Editing a nanobody against a Teratosphaeriaceae osmotin

The target is osmotin, a thaumatin-like protein from Teratosphaeriaceae: MQFLTLALTASAALMASAVPHQHSHLHKRQSADTFTIDVHNQCNETHTFAIYQITSEFTVNKVSPSATIRPGHSRTIQAPFQETGLRLSMNENQWAAQTLFEFGYSAWSDLTGTAYDLSVMSGSQEGISVEPSNSACPSKICFPDNCSASEGWTNADQVSDGSPADTVCYQGMTDFKVTFCPPQTS

The starting nanobody, numbered sequentially rather than by an antibody scheme: EVQLVESGGGVVQPGRSLRLSCAASGFTFSDYTVHWVRQAPGKGLEWIGNIYSDGSTDYNPSLKSLVTISRDDSTNTLYLQMNSLRAEDTAIYYCARELTNKPYHFYKYYWGKGTLVTVSS

In silico complex, binder last:
Amino acid sequence: MQFLTLALTASAALMASAVPHQHSHLHKRQSADTFTIDVHNQCNETHTFAIYQITSEFTVNKVSPSATIRPGHSRTIQAPFQETGLRLSMNENQWAAQTLFEFGYSAWSDLTGTAYDLSVMSGSQEGISVEPSNSACPSKICFPDNCSASEGWTNADQVSDGSPADTVCYQGMTDFKVTFCPPQTS
Amino acid sequence: EVQLVESGGGVVQPGRSLRLSCAASGFTFSDYTVHWVRQAPGKGLEWIGNIYSDGSTDYNPSLKSLVTISRDDSTNTLYLQMNSLRAEDTAIYYCARELTNKPYHFYKYYWGKGTLVTVSS
């Protein structure tokens, strides 16, 4: 089986994270925090969604229960609060080409925020949109056949300056509404 | 078009050494971190190690004494040297390029096609 081009997002072990933490004299960590992901399925088929963590050592951890969602319906999935490497996907094989929402918290210097992107790289069939609950964080929408580089990943070549599709929103933490197969506006 | 093509696989006897190559094209190879990863039959992926643009390396601790990763930026080629091969080293070996050459919150990769190594007496 030949791997297609896959975007693998992963978080190193917490102690080895590449993302800086606030102050050496930190406040009590918010270990009970979660991301709430409101997942809307507007595709023509029932899909089963879950959240996975990909690590820099190429391991895969399923970090949420599965949610089976019929067309036109939605369910909420909780994900553990952690730095990068989280992804919401329909196909449990994280090495298969598919439409993805990727996210995690981000801390740099004195800043804390949320990192996220959309991906519809080669072999993806579904469009996707994301609306952060924090209105200071930008929404994104991306379709396999119509997606600007600022809205999502469509191919490996869009990385010459770091992909503008990735967003780090330092305006605070956010939850997300994610829609698979959103209506295309023209 | 970004391409990664592994070569050098084949059948090899236990105890021998083997060098795999990964030929890169379609991007500025010298700017990217590249990894070697393998998948034994019926198993998940196993990370072998990586090499950064500056030539420094990280290795899977369980393999560190047996493998060496190097790069030749003048020929756009990544190498994996494996020594003291064992039957459990039988796997498909892949090179994988990090999708971005910047510090990054999400690890995404472009994958090669793989090359099969069979260690058999």
């Amino acid at each position: 089986m030949q791997f297609l081009t896959l975007a693998l997002t992963a978080s190193a072990a917490l102690m080895a994270s590449a993302v800086p933490h606030q102050h050496s004299h930190l406040h009590k960590r918010q270990s009970a925090d979660t991301f709430t992901i409101d997942v809307h399925n507007q595709c023509n088929e029932t899909h089963t969604f879950a959240i996975y963590q990909i690590t820099s050592e190429f391991t895969v951890n399923k970090v949420s229960p599965s949610a089976t969602i019929r067309p036109g319906h939605s369910r909420t999935i909780q994900a553990p609060f952690q730095e990068t490497g989280l992804r919401l996907s329909m196909n449990e094989n994280q090495w298969a080409a598919q439409t993805l929402f990727e996210f995690g918290y981000s801390a740099w210097s004195d800043l804390t925020g949320t990192a996220y992107d959309l991906s519809v790289m080669s072999g993806s069939q579904e469009g996707i949109s994301v609306e952060p609950s924090n209105s200071a964080c930008p929404s994104k929408i991306c379709f396999p056949d119509n997606c600007s580089a600022s809205e999502g990943w469509t191919n490996a070549d869009q990385v010459s300056d770091g992909s503008p599709a990735d967003t780090v929103c330092y305006q605070g933490m956010t939850d997300f509404k994610v829609t698979f197969c959103p209506p295309q506006t023209s | 078009e970004v391409q990664l093509v592994e070569s050098g696989g084949g059948v090899v006897q236990p105890g021998r050494s083997l060098r795999l190559s990964c030929a890169a094209s379609g991007f500025t190879f010298s700017d990217y971190t590249v990894h070697w990863v393998r998948q034994a039959p019926g198993k998940g992926l196993e990370w072998i190690g990586n090499i950064y643009s500056d030539g420094s390396t990280d290795y899977n601790p369980s393999l560190k004494s047996l493998v060496t990763i190097s790069r030749d930026d003048s020929t756009n080629t990544l190498y994996l040297q494996m020594n003291s091969l064992r039957a459990e080293d039988t796997a498909i070996y892949y090179c994988a390029r990090e999708l971005t050459n910047k510090p990054y919150h999400f690890y995404k990769y472009y994958w090669g096609k793989g090359t099969l190594v069979t260690v058999s007496s």

All structures and binding changes here are computed predictions, with no measurement to confirm them.

Round 1 tries L99K in CDR3, where the binder's leucine rests against target Met121, Trp153 and Ala156. Introduced into this binder, L99K is a large setback for predicted binding, and the starting design remains the baseline. The variant has no reliable pose. The likely cost is putting a charged amine among nonpolar side chains that cannot replace the water it sheds.

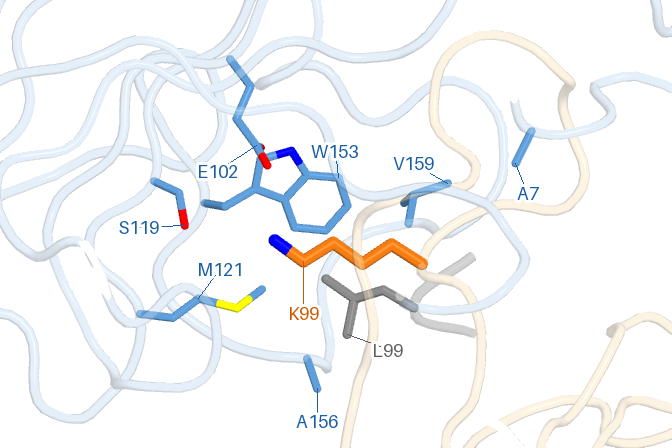
L99K near target Met121, Trp153 and Ala156, with the old side chain in gray, the new one in orange and target residues in blue. Dashes in these pictures mark polar contacts in a single prediction; the discussion ignores those that don't recur across predictions.

Round 2 tries F106T. This CDR3 phenylalanine lies against target Thr84, Glu102, Phe103, Ala115 and Asp117. Status of F106T: predicted affinity falls far below the baseline. No convincing complex emerges, perhaps because a short, polar threonine covers little of the surface the ring spans.

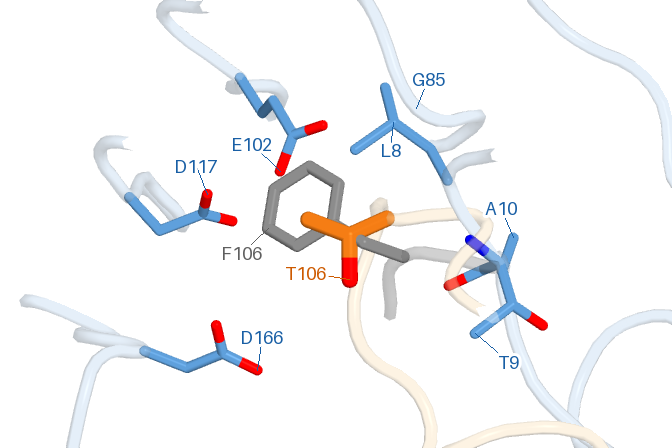
F106T, with target Gly85, Glu102 and Asp117.

Round 3 tries K108A. The CDR3 lysine forms salt bridges with target Glu102 and Asp117, touches Trp153 and Ala7 through Thr9, and shares a backbone hydrogen bond with Leu8. For variant K108A, computed affinity is much lower than the baseline's. Its placement is uncertain. Alanine can still make backbone bonds, so the loss probably lies in the long side chain and the charge it brings to two target acids.

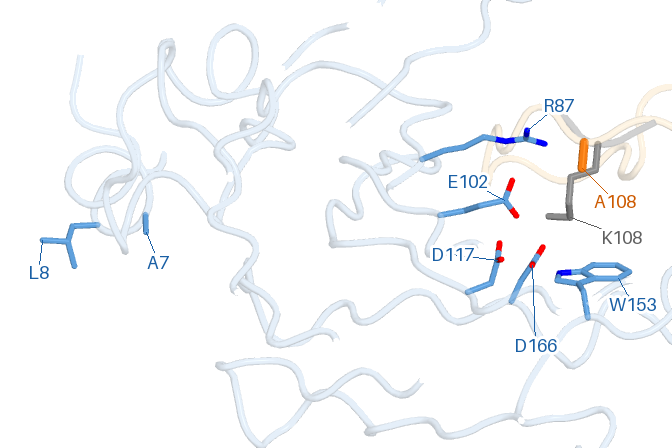
K108A among target Arg87, Glu102, Asp117 and Trp153.

Round 4 tries F106V, replacing the binder ring that meets target Phe103, Ala115 and their neighbors. By prediction, F106V is likely a major setback. The binder again lacks a dependable pose. Valine is shaped like threonine but is nonpolar, which suggests that the hydroxyl alone does not explain round 2.

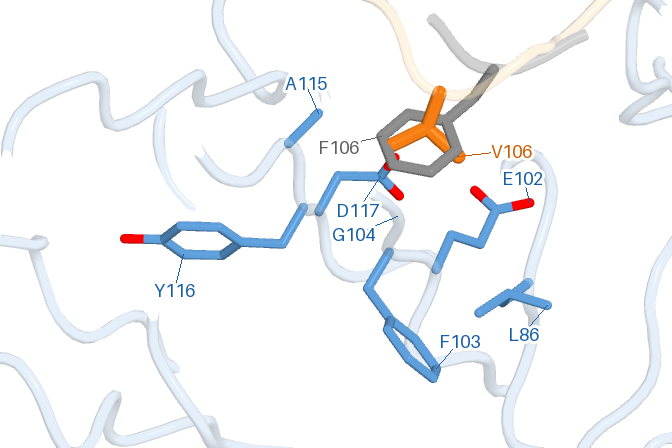
F106V beside target Glu102, Phe103, Ala115 and Tyr116.

Round 5 tries F106N at the same site, where the ring also borders target Glu102 and Asp117. Owing to F106N, the modelled complex weakens sharply. No new contacts can be trusted. An amide could in principle hydrogen-bond to those acids, but it appears to be a poor substitute for a broad aromatic face.

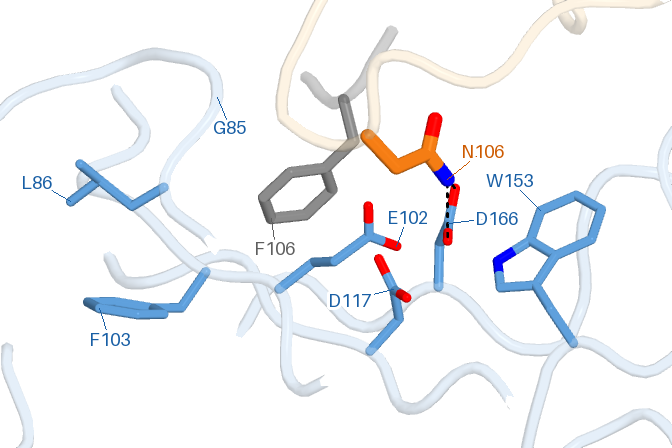
F106N, with target Glu102, Phe103 and Asp117.

Round 6 tries Y109K. The CDR3 tyrosine leans on target Phe58, as do binder His35, Val37, Trp47 and Trp111. According to the prediction, Y109K makes the binder far worse at holding the target. The binding mode is unresolved, though a charge plausibly sits badly in this largely hydrophobic cluster.

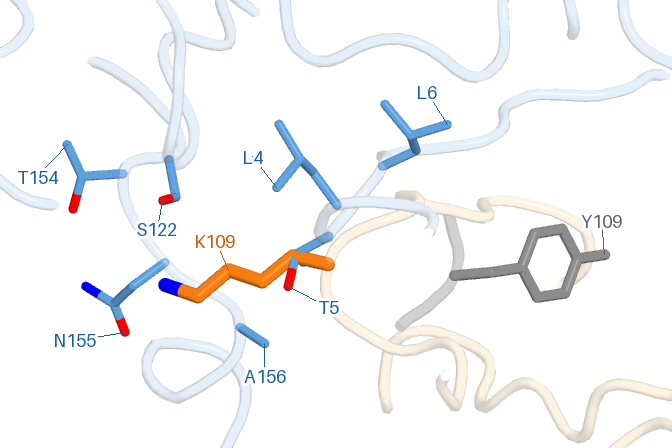
Y109K overlaid on the baseline pose, with target Leu6, Thr154 and Ala156.

Round 7 tries H105D, at a CDR3 residue whose backbone hydrogen-bonds to target Thr84. Introduced into this binder, H105D is a setback for predicted binding, and the baseline stays. The backbone bond survives, the pose shifts, and binder Tyr110 gains hydrogen bonds to target Ala156 and Asp157. These contacts do not explain the decline, although another carboxylate may be unwelcome near an already acidic site.

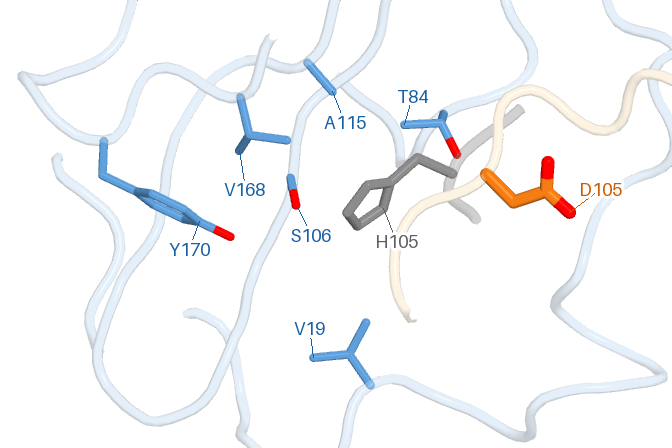
H105D near target Thr84, Ala115 and Val168.

Round 8 tries Y107L, where the CDR3 tyrosine touches target Ser56. Status of Y107L: predicted affinity improves over the baseline, and the edit is carried forward. Leucine meets target Ile54 and Thr55 as well as Ser56. The pose moves, with binder Phe106 trading target Thr84 for Gly85 and binder Tyr110 gaining a hydrogen bond to target Asp157. A compact, nonpolar side chain may fit better along this strand, though the adjustments elsewhere could also contribute.

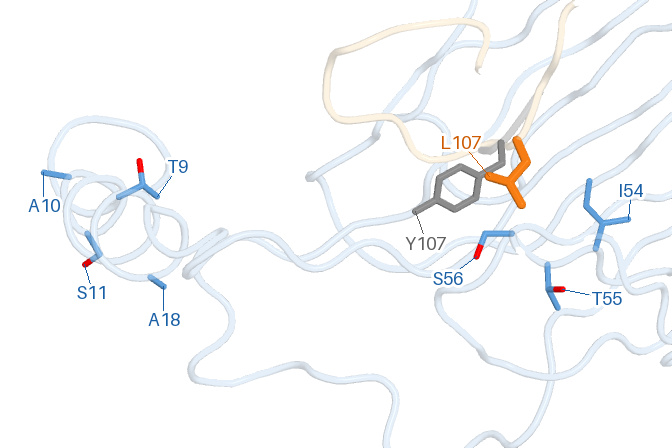
Y107L alongside target Ile54, Thr55 and Ser56.

Round 9 tries Y110R on the new baseline. The CDR3 tyrosine rests on target Ala156 and hydrogen-bonds to its backbone, and to both the backbone and side chain of Asp157. Variant Y110R has far lower computed affinity than the baseline. No credible pose results. Arginine might have paired with the aspartate, but the ring's shape and the placement of its hydroxyl seem to matter more than opposite charge.

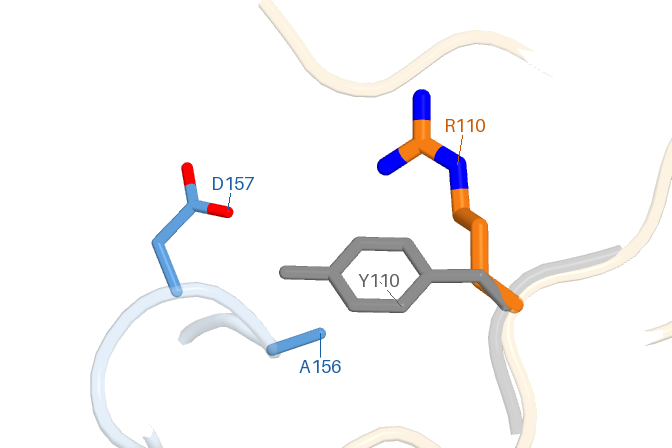
Y110R laid onto the baseline pose, with target Ala156 and Asp157.

Round 10 tries L99K, now with Y107L present and binder Leu99 touching target Trp153, Ala156 and Val159. L99K is likely a severe setback, the prediction says. As in round 1, the binder cannot be placed with confidence. The leucine's neighbors have changed a little but remain nonpolar, so the same penalty for burying a charge probably applies.

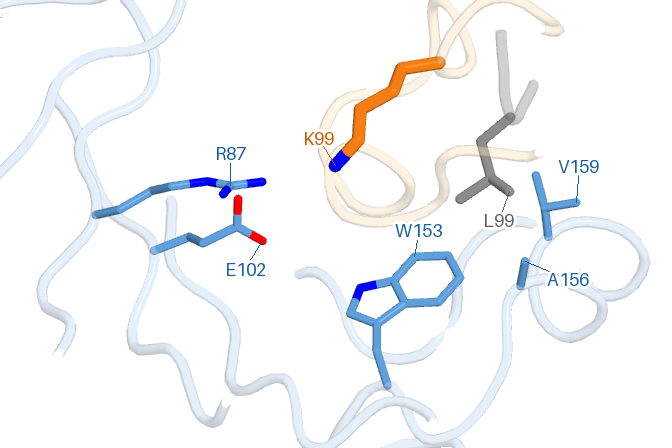
L99K superimposed on the baseline pose, near target Trp153, Ala156 and Val159.

Round 11 tries T100I, at a CDR3 threonine that only grazes target Val159. Owing to T100I, the complex is predicted to weaken greatly. There is no well-defined pose, and so slight an original contact does not account for the loss. Threonine may help shape the loop, but that is conjecture.

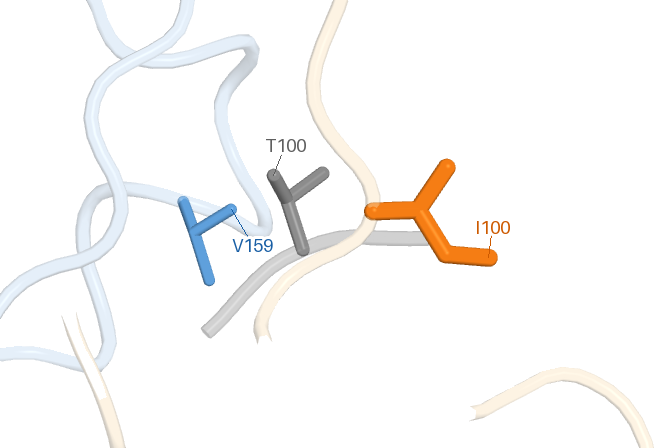
T100I next to target Val159.

Round 12 tries F106L. The binder's ring now contacts target Gly85, Glu102, Phe103, Ala115, Tyr116 and Asp117. According to the prediction, F106L makes the binder much worse at holding the target. It yields no trustworthy arrangement. With even a sizeable hydrophobic residue faring like threonine, valine and asparagine, the site seems to need the flatness and reach of phenylalanine.

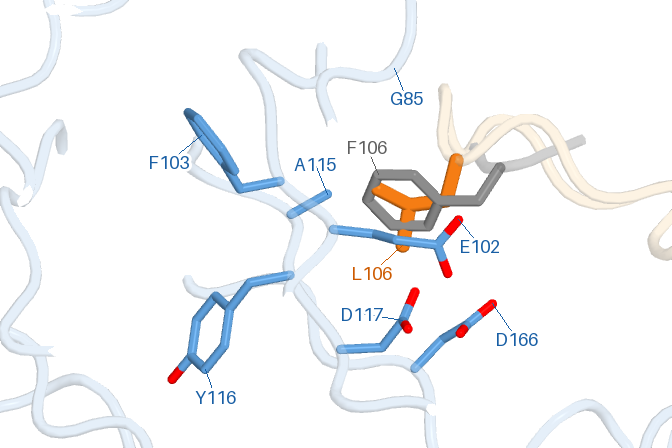
F106L among target Gly85, Phe103, Ala115 and Tyr116.

Round 13 tries Y109V, at the binder tyrosine lying against target Phe58. Introduced into this binder, Y109V is an improvement for predicted binding, and the baseline becomes Y107L+Y109V. Valine keeps the Phe58 contact while the pose shifts. Binder Arg97 gains a hydrogen bond to the backbone of target Ala156, and binder Tyr104 gains bonds to target Asp117 and Trp153. Meanwhile, binder Leu99 leaves target Val159, and binder Leu107 leaves target Thr55 and Ser56. Unlike lysine, valine keeps the position nonpolar, and its smaller bulk may let the loop settle where those hydrogen bonds can form.

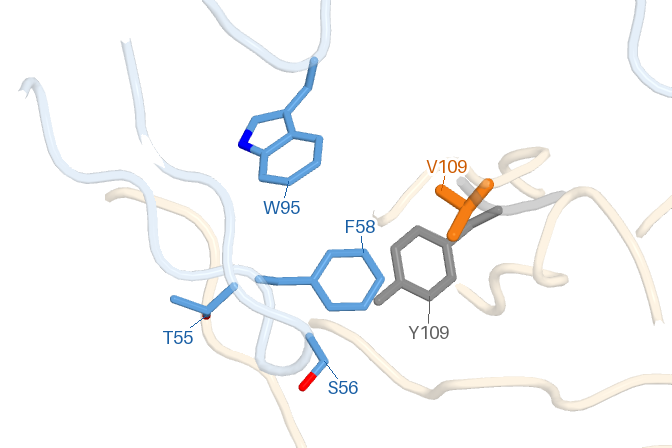
Y109V, with target Thr55, Ser56, Phe58 and Trp95.

Round 14 tries Y104D. This CDR3 tyrosine hydrogen-bonds to target Glu102, Asp117 and Trp153, and lies against Trp153, Ser163 and Asp166. Status of Y104D: expected affinity is greatly diminished versus the baseline. The aspartate keeps none of those bonds and sits close to the like charge of target Asp166. In the altered pose, binder Arg97 loses its bond to target Ala156 and binder Leu107 parts from target Ile54. Binder Lys108 regains a salt bridge with target Asp117, but lost contacts and charge repulsion apparently outweigh such gains.

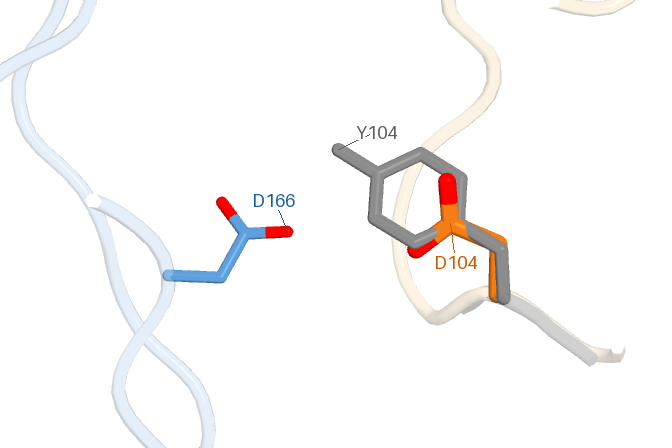
Y104D beside target Asp166, with the earlier binder laid onto the new pose.

Round 15 tries V109P, where the binder's valine touches target Phe58. For variant V109P, modelled affinity is far below the baseline's. No pose is firm enough to interpret. Proline is also small and nonpolar, so the likely trouble is in the backbone, where it removes an amide hydrogen and restricts the loop's conformation.

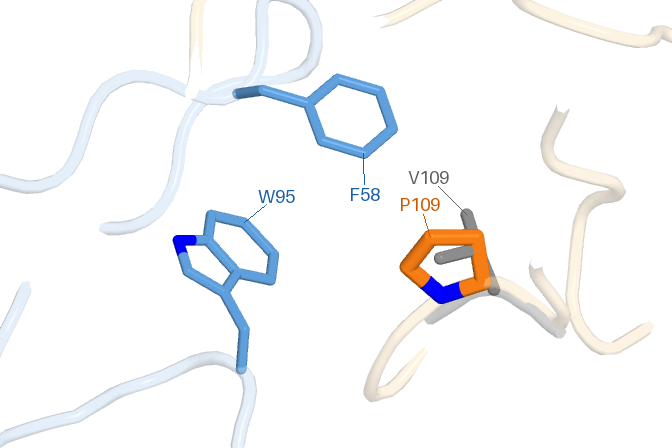
V109P overlaid on the baseline pose, near target Phe58 and Trp95.

Round 16 tries H105Q. Besides its backbone bond to target Thr84, the binder's histidine now rests against Thr84 and Ala115 and hydrogen-bonds to Asp166. On the computed evidence, H105Q is likely a large setback. Glutamine keeps both interactions with target Thr84 but loses Ala115 and Asp166, and binder Tyr104 loses its bonds to target Asp117 and Trp153. The imidazole may both grip the target and position the neighboring tyrosine, a job that a flexible amide seems unable to do.

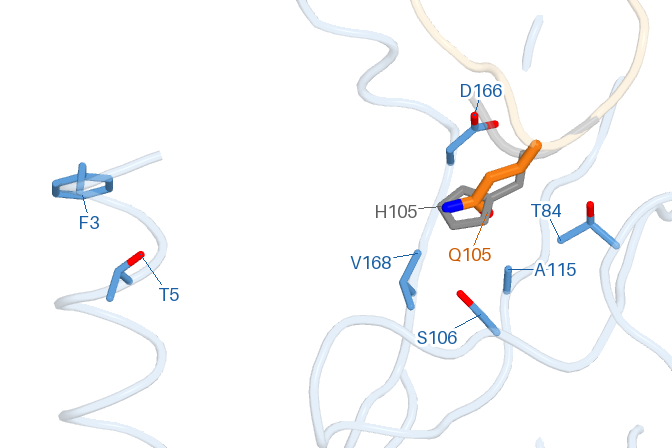
H105Q, with target Thr84, Ala115 and Asp166.

The best design overall is Y107L+Y109V, predicted to bind far better than the start: EVQLVESGGGVVQPGRSLRLSCAASGFTFSDYTVHWVRQAPGKGLEWIGNIYSDGSTDYNPSLKSLVTISRDDSTNTLYLQMNSLRAEDTAIYYCARELTNKPYHFLKVYWGKGTLVTVSS

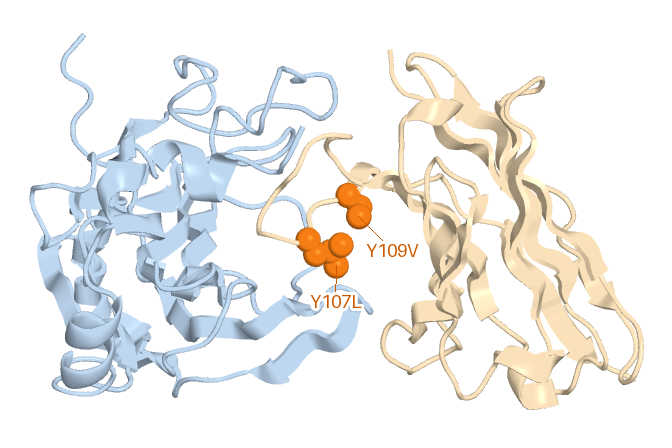
The whole final complex, with the target in pale blue, the binder in pale orange and the Y107L+Y109V side chains as orange spheres.

Against this target, the predictions favor a binder that covers a hydrophobic patch and complements an acidic one. Target Phe58 and Trp95 are covered by binder His35 and framework residues Val37, Leu45, Trp47 and Trp111, together with CDR3 positions 107 and 109. At those two positions, compact nonpolar side chains, leucine and valine respectively, are preferred to tyrosine.

Around target Glu102, Asp117 and Asp166, the favored binder has a flat phenylalanine ring at 106, a positive lysine at 108, and the hydrogen-bonding rings of Tyr104 and His105. Near target Ala156, it keeps a nonpolar leucine at 99, tyrosine at 110 and, for reasons the contacts leave open, threonine at 100.

The predictions argue against positive charge at binder positions 99, 109 and 110, negative charge at 104 and 105, glutamine at 105, alanine at 108, smaller nonaromatic residues at 106, and proline at 109.